Side-chain swaps in a minibinder against a DUF3617 domain-containing protein

The target is a DUF3617 domain-containing protein from Halomonadaceae.

Target sequence: MLRKSLIATLLVTASLPAWAFELKPGLWEQTIESNALGGETPQEMTDQQCITEEEAKDPEAAFRSDFSEAGFTDIEFTQSGNTVHASASNSYGDQDVEINITITQHSEEHTTSKTELISSETITTTQENRWIAGDC

Starting binder sequence: QPARRRRGFRFYLRYFFVQVYAEALERARRGRPVISARFLDNLDEAIRGDPELRELFERVARRRQ

Co-folded model of the target and the binder:
């Protein structure tokens, strides 16, 4: 009798947050804009990329791997609500380099991001990502 | 060696680092480098070691011309 009421209490776990920066696996369309040339007219590019189930599960590990491949060792990753901030820095001889990325997840099918490399000049890239298909 | 198959900048960073690489090469050619030679060498190694990143770089380089 008392044991049966405990089952109803466990249903509260279904009220967990809808997502913690999750991506839908599948084919994504990316619209990328960059001021890498330093000119007034930003370069714009459209591309497609497949996200595997494995990549969708652990975005922090993916970021740390990307920064490590680029030679960074001071990697931070923080998440607050629908926003992720990641940063990395390193010294390359007499030059300090810092990278900052801010990602906003509007839904599991739509994210935007801004990435900055801060060195002697600042290179900025913005990216809009939209899920378009479950199959690649 | 699974790690080498999964190297490279993914979803949020692959285009960014290829853009940095392309800009850095152009700036060095003009005698006005934006990043150190060591950082540029690291990007060069990562990009040349990944066929997908090489193809992306070729597209980026064409767009910049």
């Amino acid at each position: 009798m008392l044991r049966k009421s405990l089952i109803a209490t466990l249903l509260v776990t279904a009220s967990l947050p809808a997502w913690a920066f999750e991506l839908k696996p599948g084919l994504w369309e990316q619209t990328i804009e960059s001021n890498a040339l330093g000119g007034e007219t930003p370069q714009e590019m459209t591309d497609q990329q497949c996200i595997t189930e494995e990549e969708a599960k652990d975005p922090e590990a993916a970021f740390r791997s990307d920064f490590s491949e680029a030679g960074f060792t001071d990697i931070e990753f923080t998440q607050s609500g629908n926003t992720v901030h990641a940063s990395a820095s390193n010294s390359y001889g007499d030059q300090d380099v810092e990278i900052n990325i801010t990602i906003t997840q509007h839904s599991e099918e739509h994210t935007t991001s801004k990435t900055e490399l801060i060195s002697s000049e600042t290179i900025t890239t913005t990216q809009e990502n939209r899920w378009i298909a479950g199959d690649c | 060696q699974p790690a080498r198959r999964r190297r490279g900048f993914r979803f949020y960073l692959r285009y960014f680092f290829v853009q940095v690489y392309a800009e850095a090469l152009e700036r060095a050619r003009r005698g006005r480098p934006v990043i150190s030679a060591r950082f540029l060498d690291n990007l060069d190694e990562a990009i040349r070691g990944d066929p997908e990143l090489r193809e992306l770089f070729e597209r980026v380089a064409r767009r910049r011309q």

All structures and binding effects are computed rather than measured, and may be mistaken.

With Leu13 to His and Glu26 to Met in the binder's first helix, binding is predicted to weaken. Leu13 lies against target Phe63 and Phe67. His13 keeps both neighbours and adds a hydrogen bond to target Asp66, while position 26 has no lasting contact before or after. A polar ring may suit this aromatic patch less well than leucine, although the two swaps are not tested separately. The starting binder remains the parent sequence.

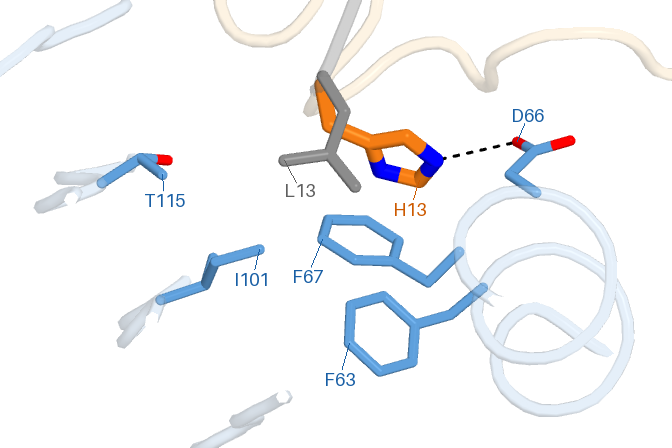
Leu13 to His, with the old side chain in gray, the new in orange, and target residues including Phe63, Asp66 and Phe67 in blue. Each close-up shows one of several predicted models, with close polar atoms joined by dashes; the text counts only contacts that most of the models share.

According to the structural model, Arg38 to Gln leaves binding essentially unaffected. Either side chain at this second-helix position rests against target Tyr92, which suggests that the contact does not need a positive charge. The swap is not kept.

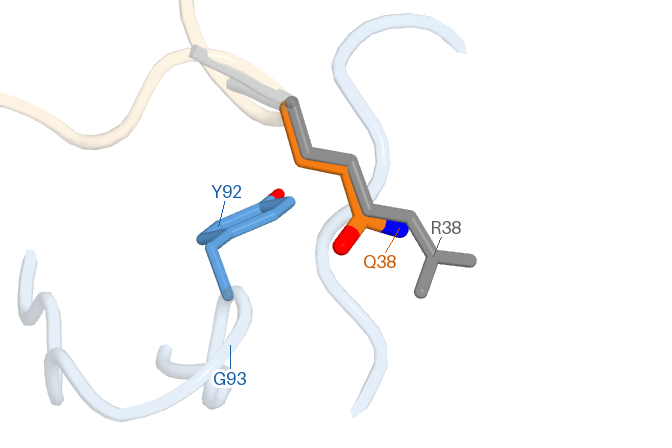
Arg38 to Gln beside target Tyr92 and Gly93.

When introduced together, Gly8 to Ser, Tyr12 to Leu and Gln19 to Ser are predicted to impair binding severely. In the first helix, Tyr12 sits among target Phe63, Ile101, Ile103 and Ser113 and hydrogen-bonds to Thr111, whereas leucine only grazes target Gln127. Ser19 loosens the contact with target Ser34, and loop position 8 stays peripheral. Emptying the tyrosine's largely hydrophobic pocket is the likeliest cause, though the other swaps may contribute. The mutant is discarded.

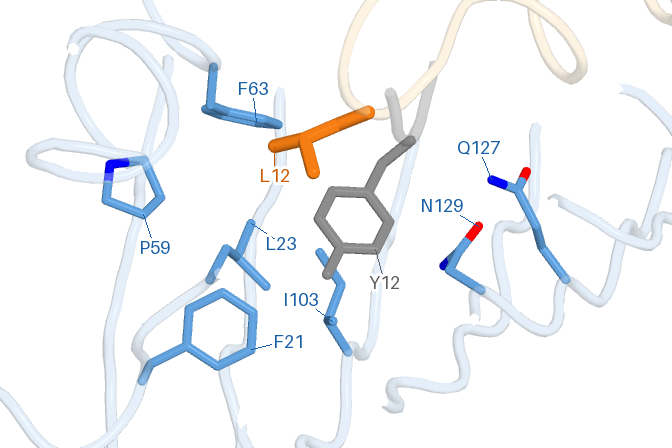
Tyr12 to Leu among target Leu23, Phe63, Ile103 and Gln127.

With Val34 to Ile and Arg63 to Leu, predicted binding improves. Binder position 34, in the loop after the first helix, keeps its backbone hydrogen bond to target Ser119. In the third helix, Arg63 bonds to the backbone of target Glu44, whereas Leu63 settles against target Met45. This nonpolar pairing plausibly explains the gain, but neither swap can be credited alone. Both enter the parent sequence.

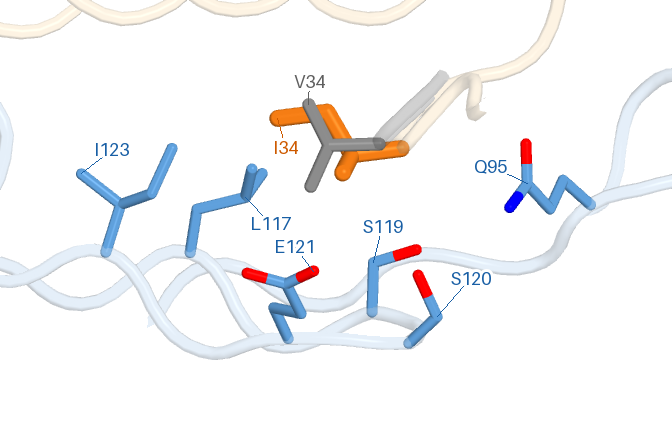
Val34 to Ile near target Gln95, Leu117, Ser119 and Ile123.

In the model, Phe16 to Tyr with Ile34 to Met greatly decreases binding. Phe16, in the first helix, contacts target Ile99, Thr115, Glu116, Leu117 and Thr125, and tyrosine loses touch with Glu116 and Thr125. Met34 gives up the backbone hydrogen bond to target Ser119. The added hydroxyl may be awkward to bury, and the loop may prefer a β-branched residue such as valine or isoleucine. Neither swap is retained.

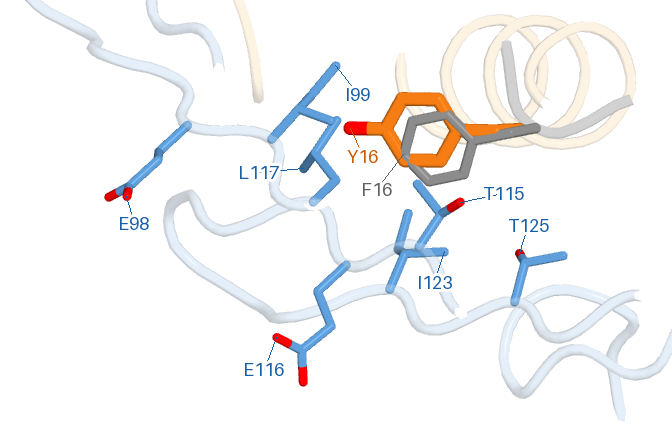
Phe16 to Tyr beside target Ile99, Thr115, Leu117 and Thr125.

When placed in the parent sequence, Gly8 to Arg, Leu13 to Lys and Arg27 to His sharply impair predicted binding. Arg8 finds no stable partner. Lys13 forms a salt bridge with target Asp66 but brings a charge against Phe63 and Phe67. His27, further along the first helix, replaces a salt bridge to target Glu121 with a hydrogen bond to Ser120. The binder also shifts on the target, and its Tyr12 loses the bond to target Thr111. The cause cannot be assigned, but a polar residue at position 13 again accompanies a loss, and the mutant is dropped.

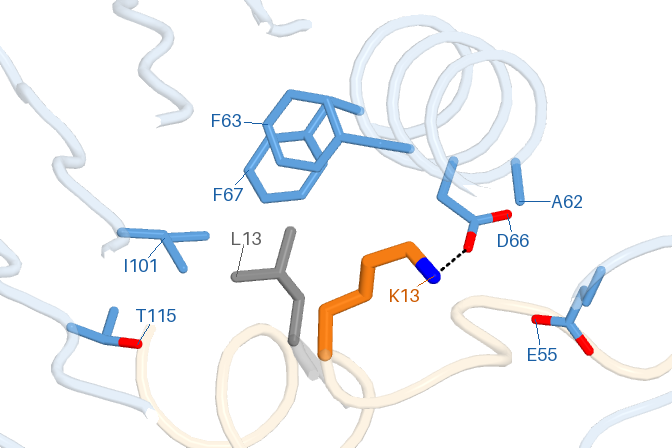
Leu13 to Lys beside target Phe63, Asp66 and Phe67.

With Arg10 to Asn, binding is expected to improve. In the loop leading into the first helix, Arg10 reaches target Glu55 and Ala62 while its backbone bonds to Asp66. Asn10 keeps that backbone bond and adds one from its side chain to the same aspartate, and the backbone of binder Phe11 now bonds to target Glu55. The short amide seems to seat the start of the helix well enough to outweigh lost contacts, including the arginine's salt bridge to Glu55. This mutant becomes the parent sequence.

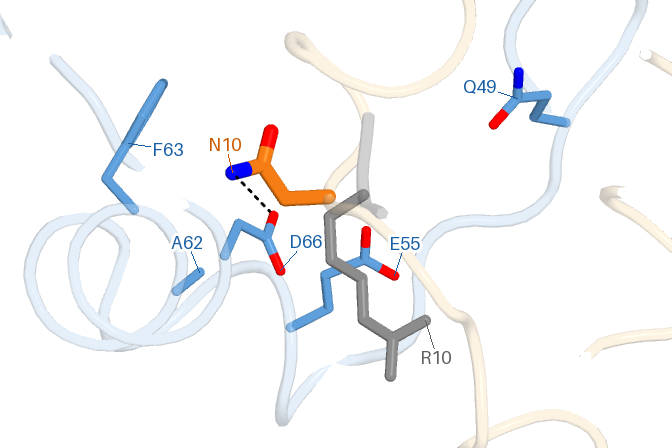
Arg10 to Asn near target Glu55, Ala62 and Asp66.

According to the structural model, Arg7 to Asn with Tyr12 to Ile decreases binding. Loop residue 7 lets go of target Cys50. Ile12 still meets target Leu23 and Ile103, and gains Phe21 and a backbone bond to Gln127, but it loses Phe63. The binder changes position, and its Asn10 loses the side-chain bond to target Asp66. As with leucine, a smaller aliphatic group appears to be a poor substitute for the ring at position 12, though this swap is not isolated either. The parent sequence stands.

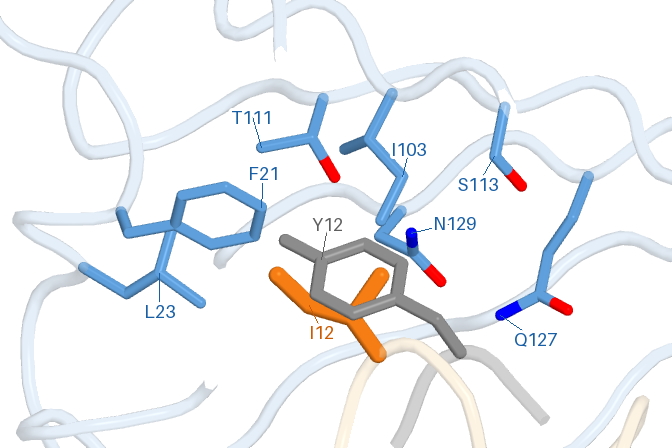
Tyr12 to Ile among target Phe21, Leu23, Ile103 and Gln127.

When introduced into this binder, Phe39 to Leu has little effect on predicted binding. Phe39, in the second helix, touches target Ala70, Phe72 and Val97, while leucine touches Gly71, Phe72 and Asn90. This site apparently accepts a hydrophobic side chain without a ring. Phenylalanine stays in the parent sequence.

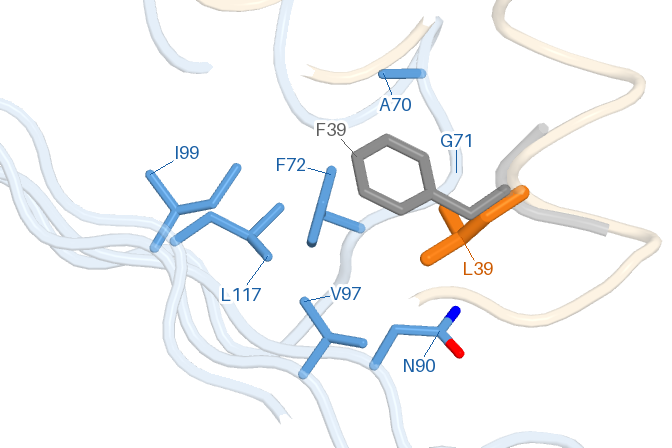
Phe39 to Leu near target Ala70, Phe72, Asn90 and Val97.

With Arg7 to Lys, modelled binding holds steady. Arginine lies against target Cys50 and hydrogen-bonds to its backbone, and lysine makes no persistent contact. That interaction therefore looks dispensable, which points further to position 12 in the earlier mutant carrying Asn7 and Ile12. Lysine is not carried forward.

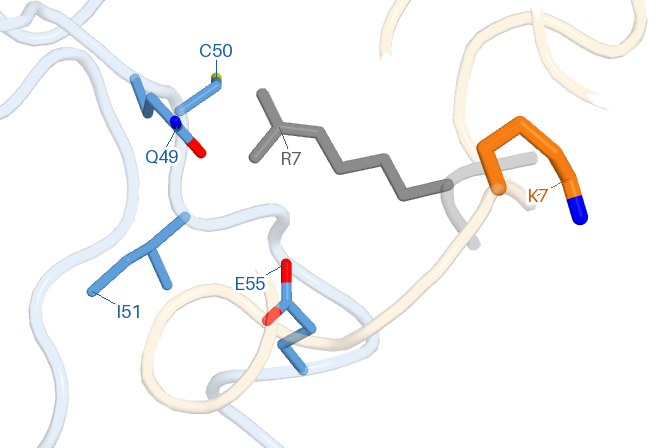
Arg7 to Lys near target Gln49, Cys50 and Glu55.

The model indicates that Arg4 to Glu, Ile35 to Leu and Asn42 to Gln together decrease binding. Position 4 is marginal to begin with, but loop residue Ile35 leans on target Leu117, which leucine merely brushes. Asn42, in the second helix, hydrogen-bonds to the backbone of target Ala70, and the longer glutamine lies against target Tyr92 instead. Both conservative swaps may disturb a close geometric fit. The mutant is set aside.

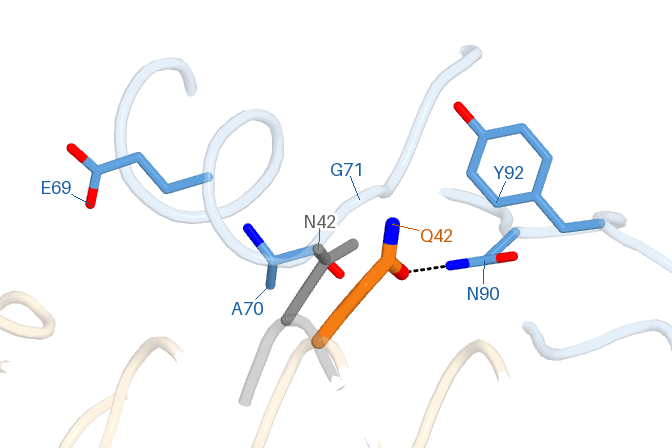
Asn42 to Gln near target Ala70, Gly71 and Tyr92.

When made together, Arg5 to Asp, Asn10 to Tyr and Phe11 to Trp are predicted to impair binding greatly. Position 5 has no settled contact in either form. Tyr10 reaches target Glu55, Pro59 and Ala62 but forfeits the side-chain bond to Asp66. Trp11 occupies the same pocket as phenylalanine, by target Trp28, Ile51 and Asn129, without the backbone bond to Glu55. The bulkier pair may strain the hydrogen bonding at the start of the helix. None of these swaps is kept.

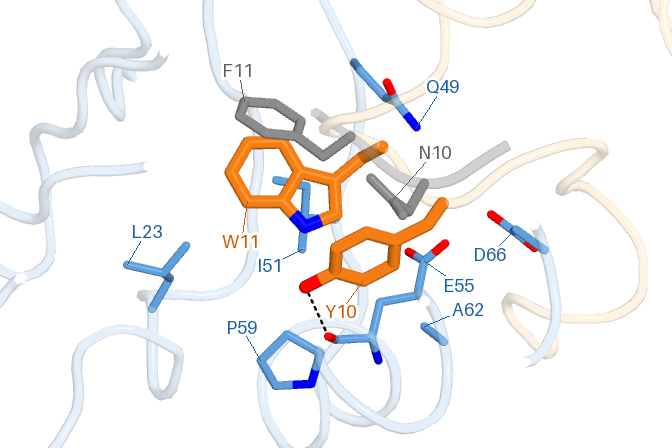
Phe11 to Trp and Asn10 to Tyr with target Ile51, Glu55, Pro59 and Asp66.

With Asn42 to Asp, computed binding weakens. The hydrogen bond to the backbone of target Ala70 disappears, leaving only glancing contact. Aspartate matches asparagine in size but cannot donate a hydrogen bond to a carbonyl, and its charge may be unwelcome near target Glu69. Taken with the glutamine mutant, this suggests that both the amide and its reach matter. Asn42 stays.

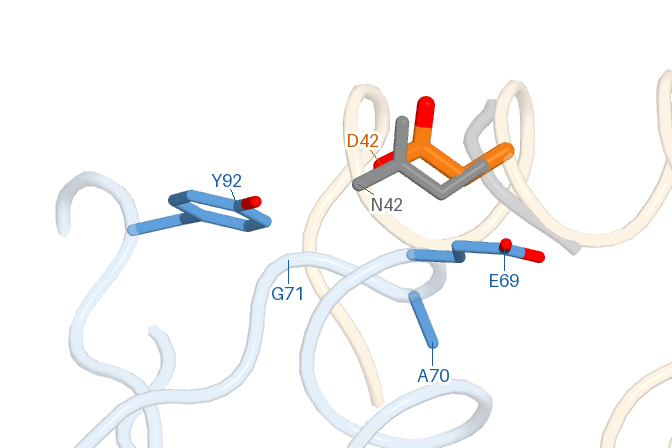
Asn42 to Asp near target Glu69, Ala70 and Tyr92.

According to the structural model, Arg14 to Phe with Arg27 to Leu decreases binding. In the first helix, Arg14 only skims target Gln49, whereas phenylalanine lies against both Gln30 and Gln49. Leu27 meets target Leu37 but cannot form the salt bridge to Glu121. The His27 mutant also lacks that bridge, making its loss a reasonable suspect, although Phe14 may share the cost. The parent sequence is unchanged.

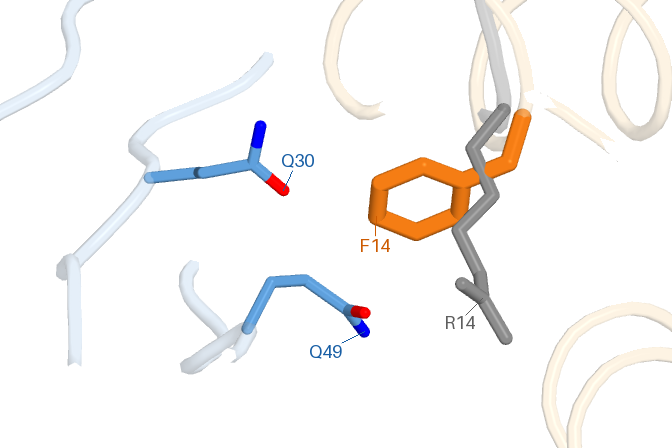
Arg14 to Phe beside target Gln30 and Gln49.

When introduced into this binder, Arg4 to Pro has no appreciable effect on predicted binding. Arginine makes only faint contact with target Cys50 and Cys136, and proline makes none that lasts, so this part of the N-terminal loop probably contributes little. The swap is not adopted.

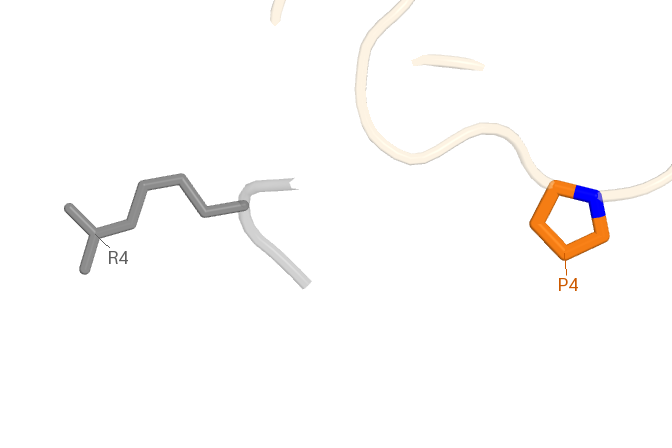
Arg4 to Pro, with the earlier binder superimposed on the new pose and no target residue near enough to draw.

With Arg7 to Ser, Phe11 to Tyr and Tyr15 to His, binding is predicted to improve. Ser7 releases target Cys50, a loss already tolerated with lysine. Tyr11 preserves the contacts of phenylalanine and adds a hydrogen bond to target Asn129. His15, one helical turn on, keeps the packing against target Ile32, Met45 and Asp47 and the hydrogen bond to Asp47, and gains a bond to Gln30. Rings that satisfy nearby polar groups without sacrificing packing probably account for the gain, though their shares are unknown. All three swaps are kept.

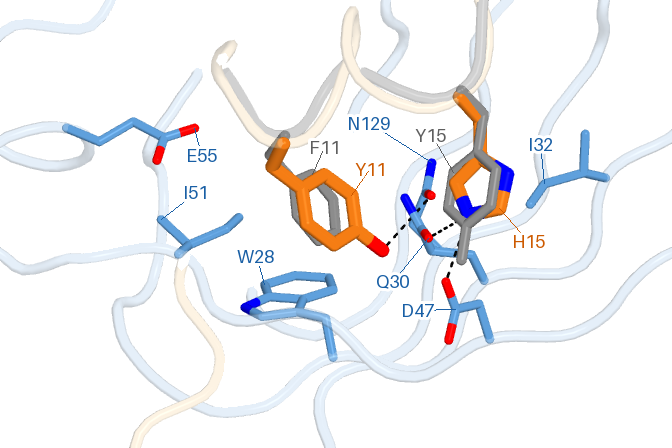
Phe11 to Tyr and Tyr15 to His among target Trp28, Gln30, Asp47 and Asn129.

This mutant is the best design overall, with a confidently modelled interface and far better predicted binding than the starting binder. It carries Arg7 to Ser, Arg10 to Asn, Phe11 to Tyr, Tyr15 to His, Val34 to Ile and Arg63 to Leu.

Final binder sequence: QPARRRSGFNYYLRHFFVQVYAEALERARRGRPIISARFLDNLDEAIRGDPELRELFERVARLRQ

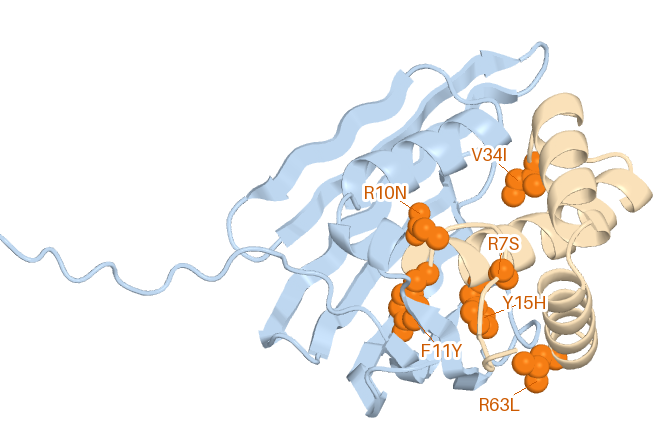
The final complex, with the target in pale blue, the binder in pale orange and the side chains that differ from the start as orange spheres.

The predictions favor a binder whose first helix covers the target's hydrophobic surface, with tyrosine at position 12 by target Phe63 and Ile103, leucine at 13 against target Phe63 and Phe67, and phenylalanine at 16 over target Ile99 and Leu117. Around this core they favor well-placed polar groups: binder Asn10 to target Asp66, Tyr11 to target Asn129, His15 to target Gln30 and Asp47, Arg27 to target Glu121, and Asn42 to the backbone of target Ala70. Isoleucines at binder positions 34 and 35 and leucine at 63 appear to suit the edges of the site. Of these preferences, only those at 10 and 42 rest on single swaps, and the rest are inferred from combined ones.

Binder positions 4, 7, 38 and 39 tolerate the single swaps tried. The predictions argue against smaller aliphatic residues at 12, polar or charged residues at 13, a hydroxyl on the ring at 16, large rings at 10 and 11 in the form of tyrosine with tryptophan, and swaps that break the salt bridge at 27 or the hydrogen bonds at 34 and 42.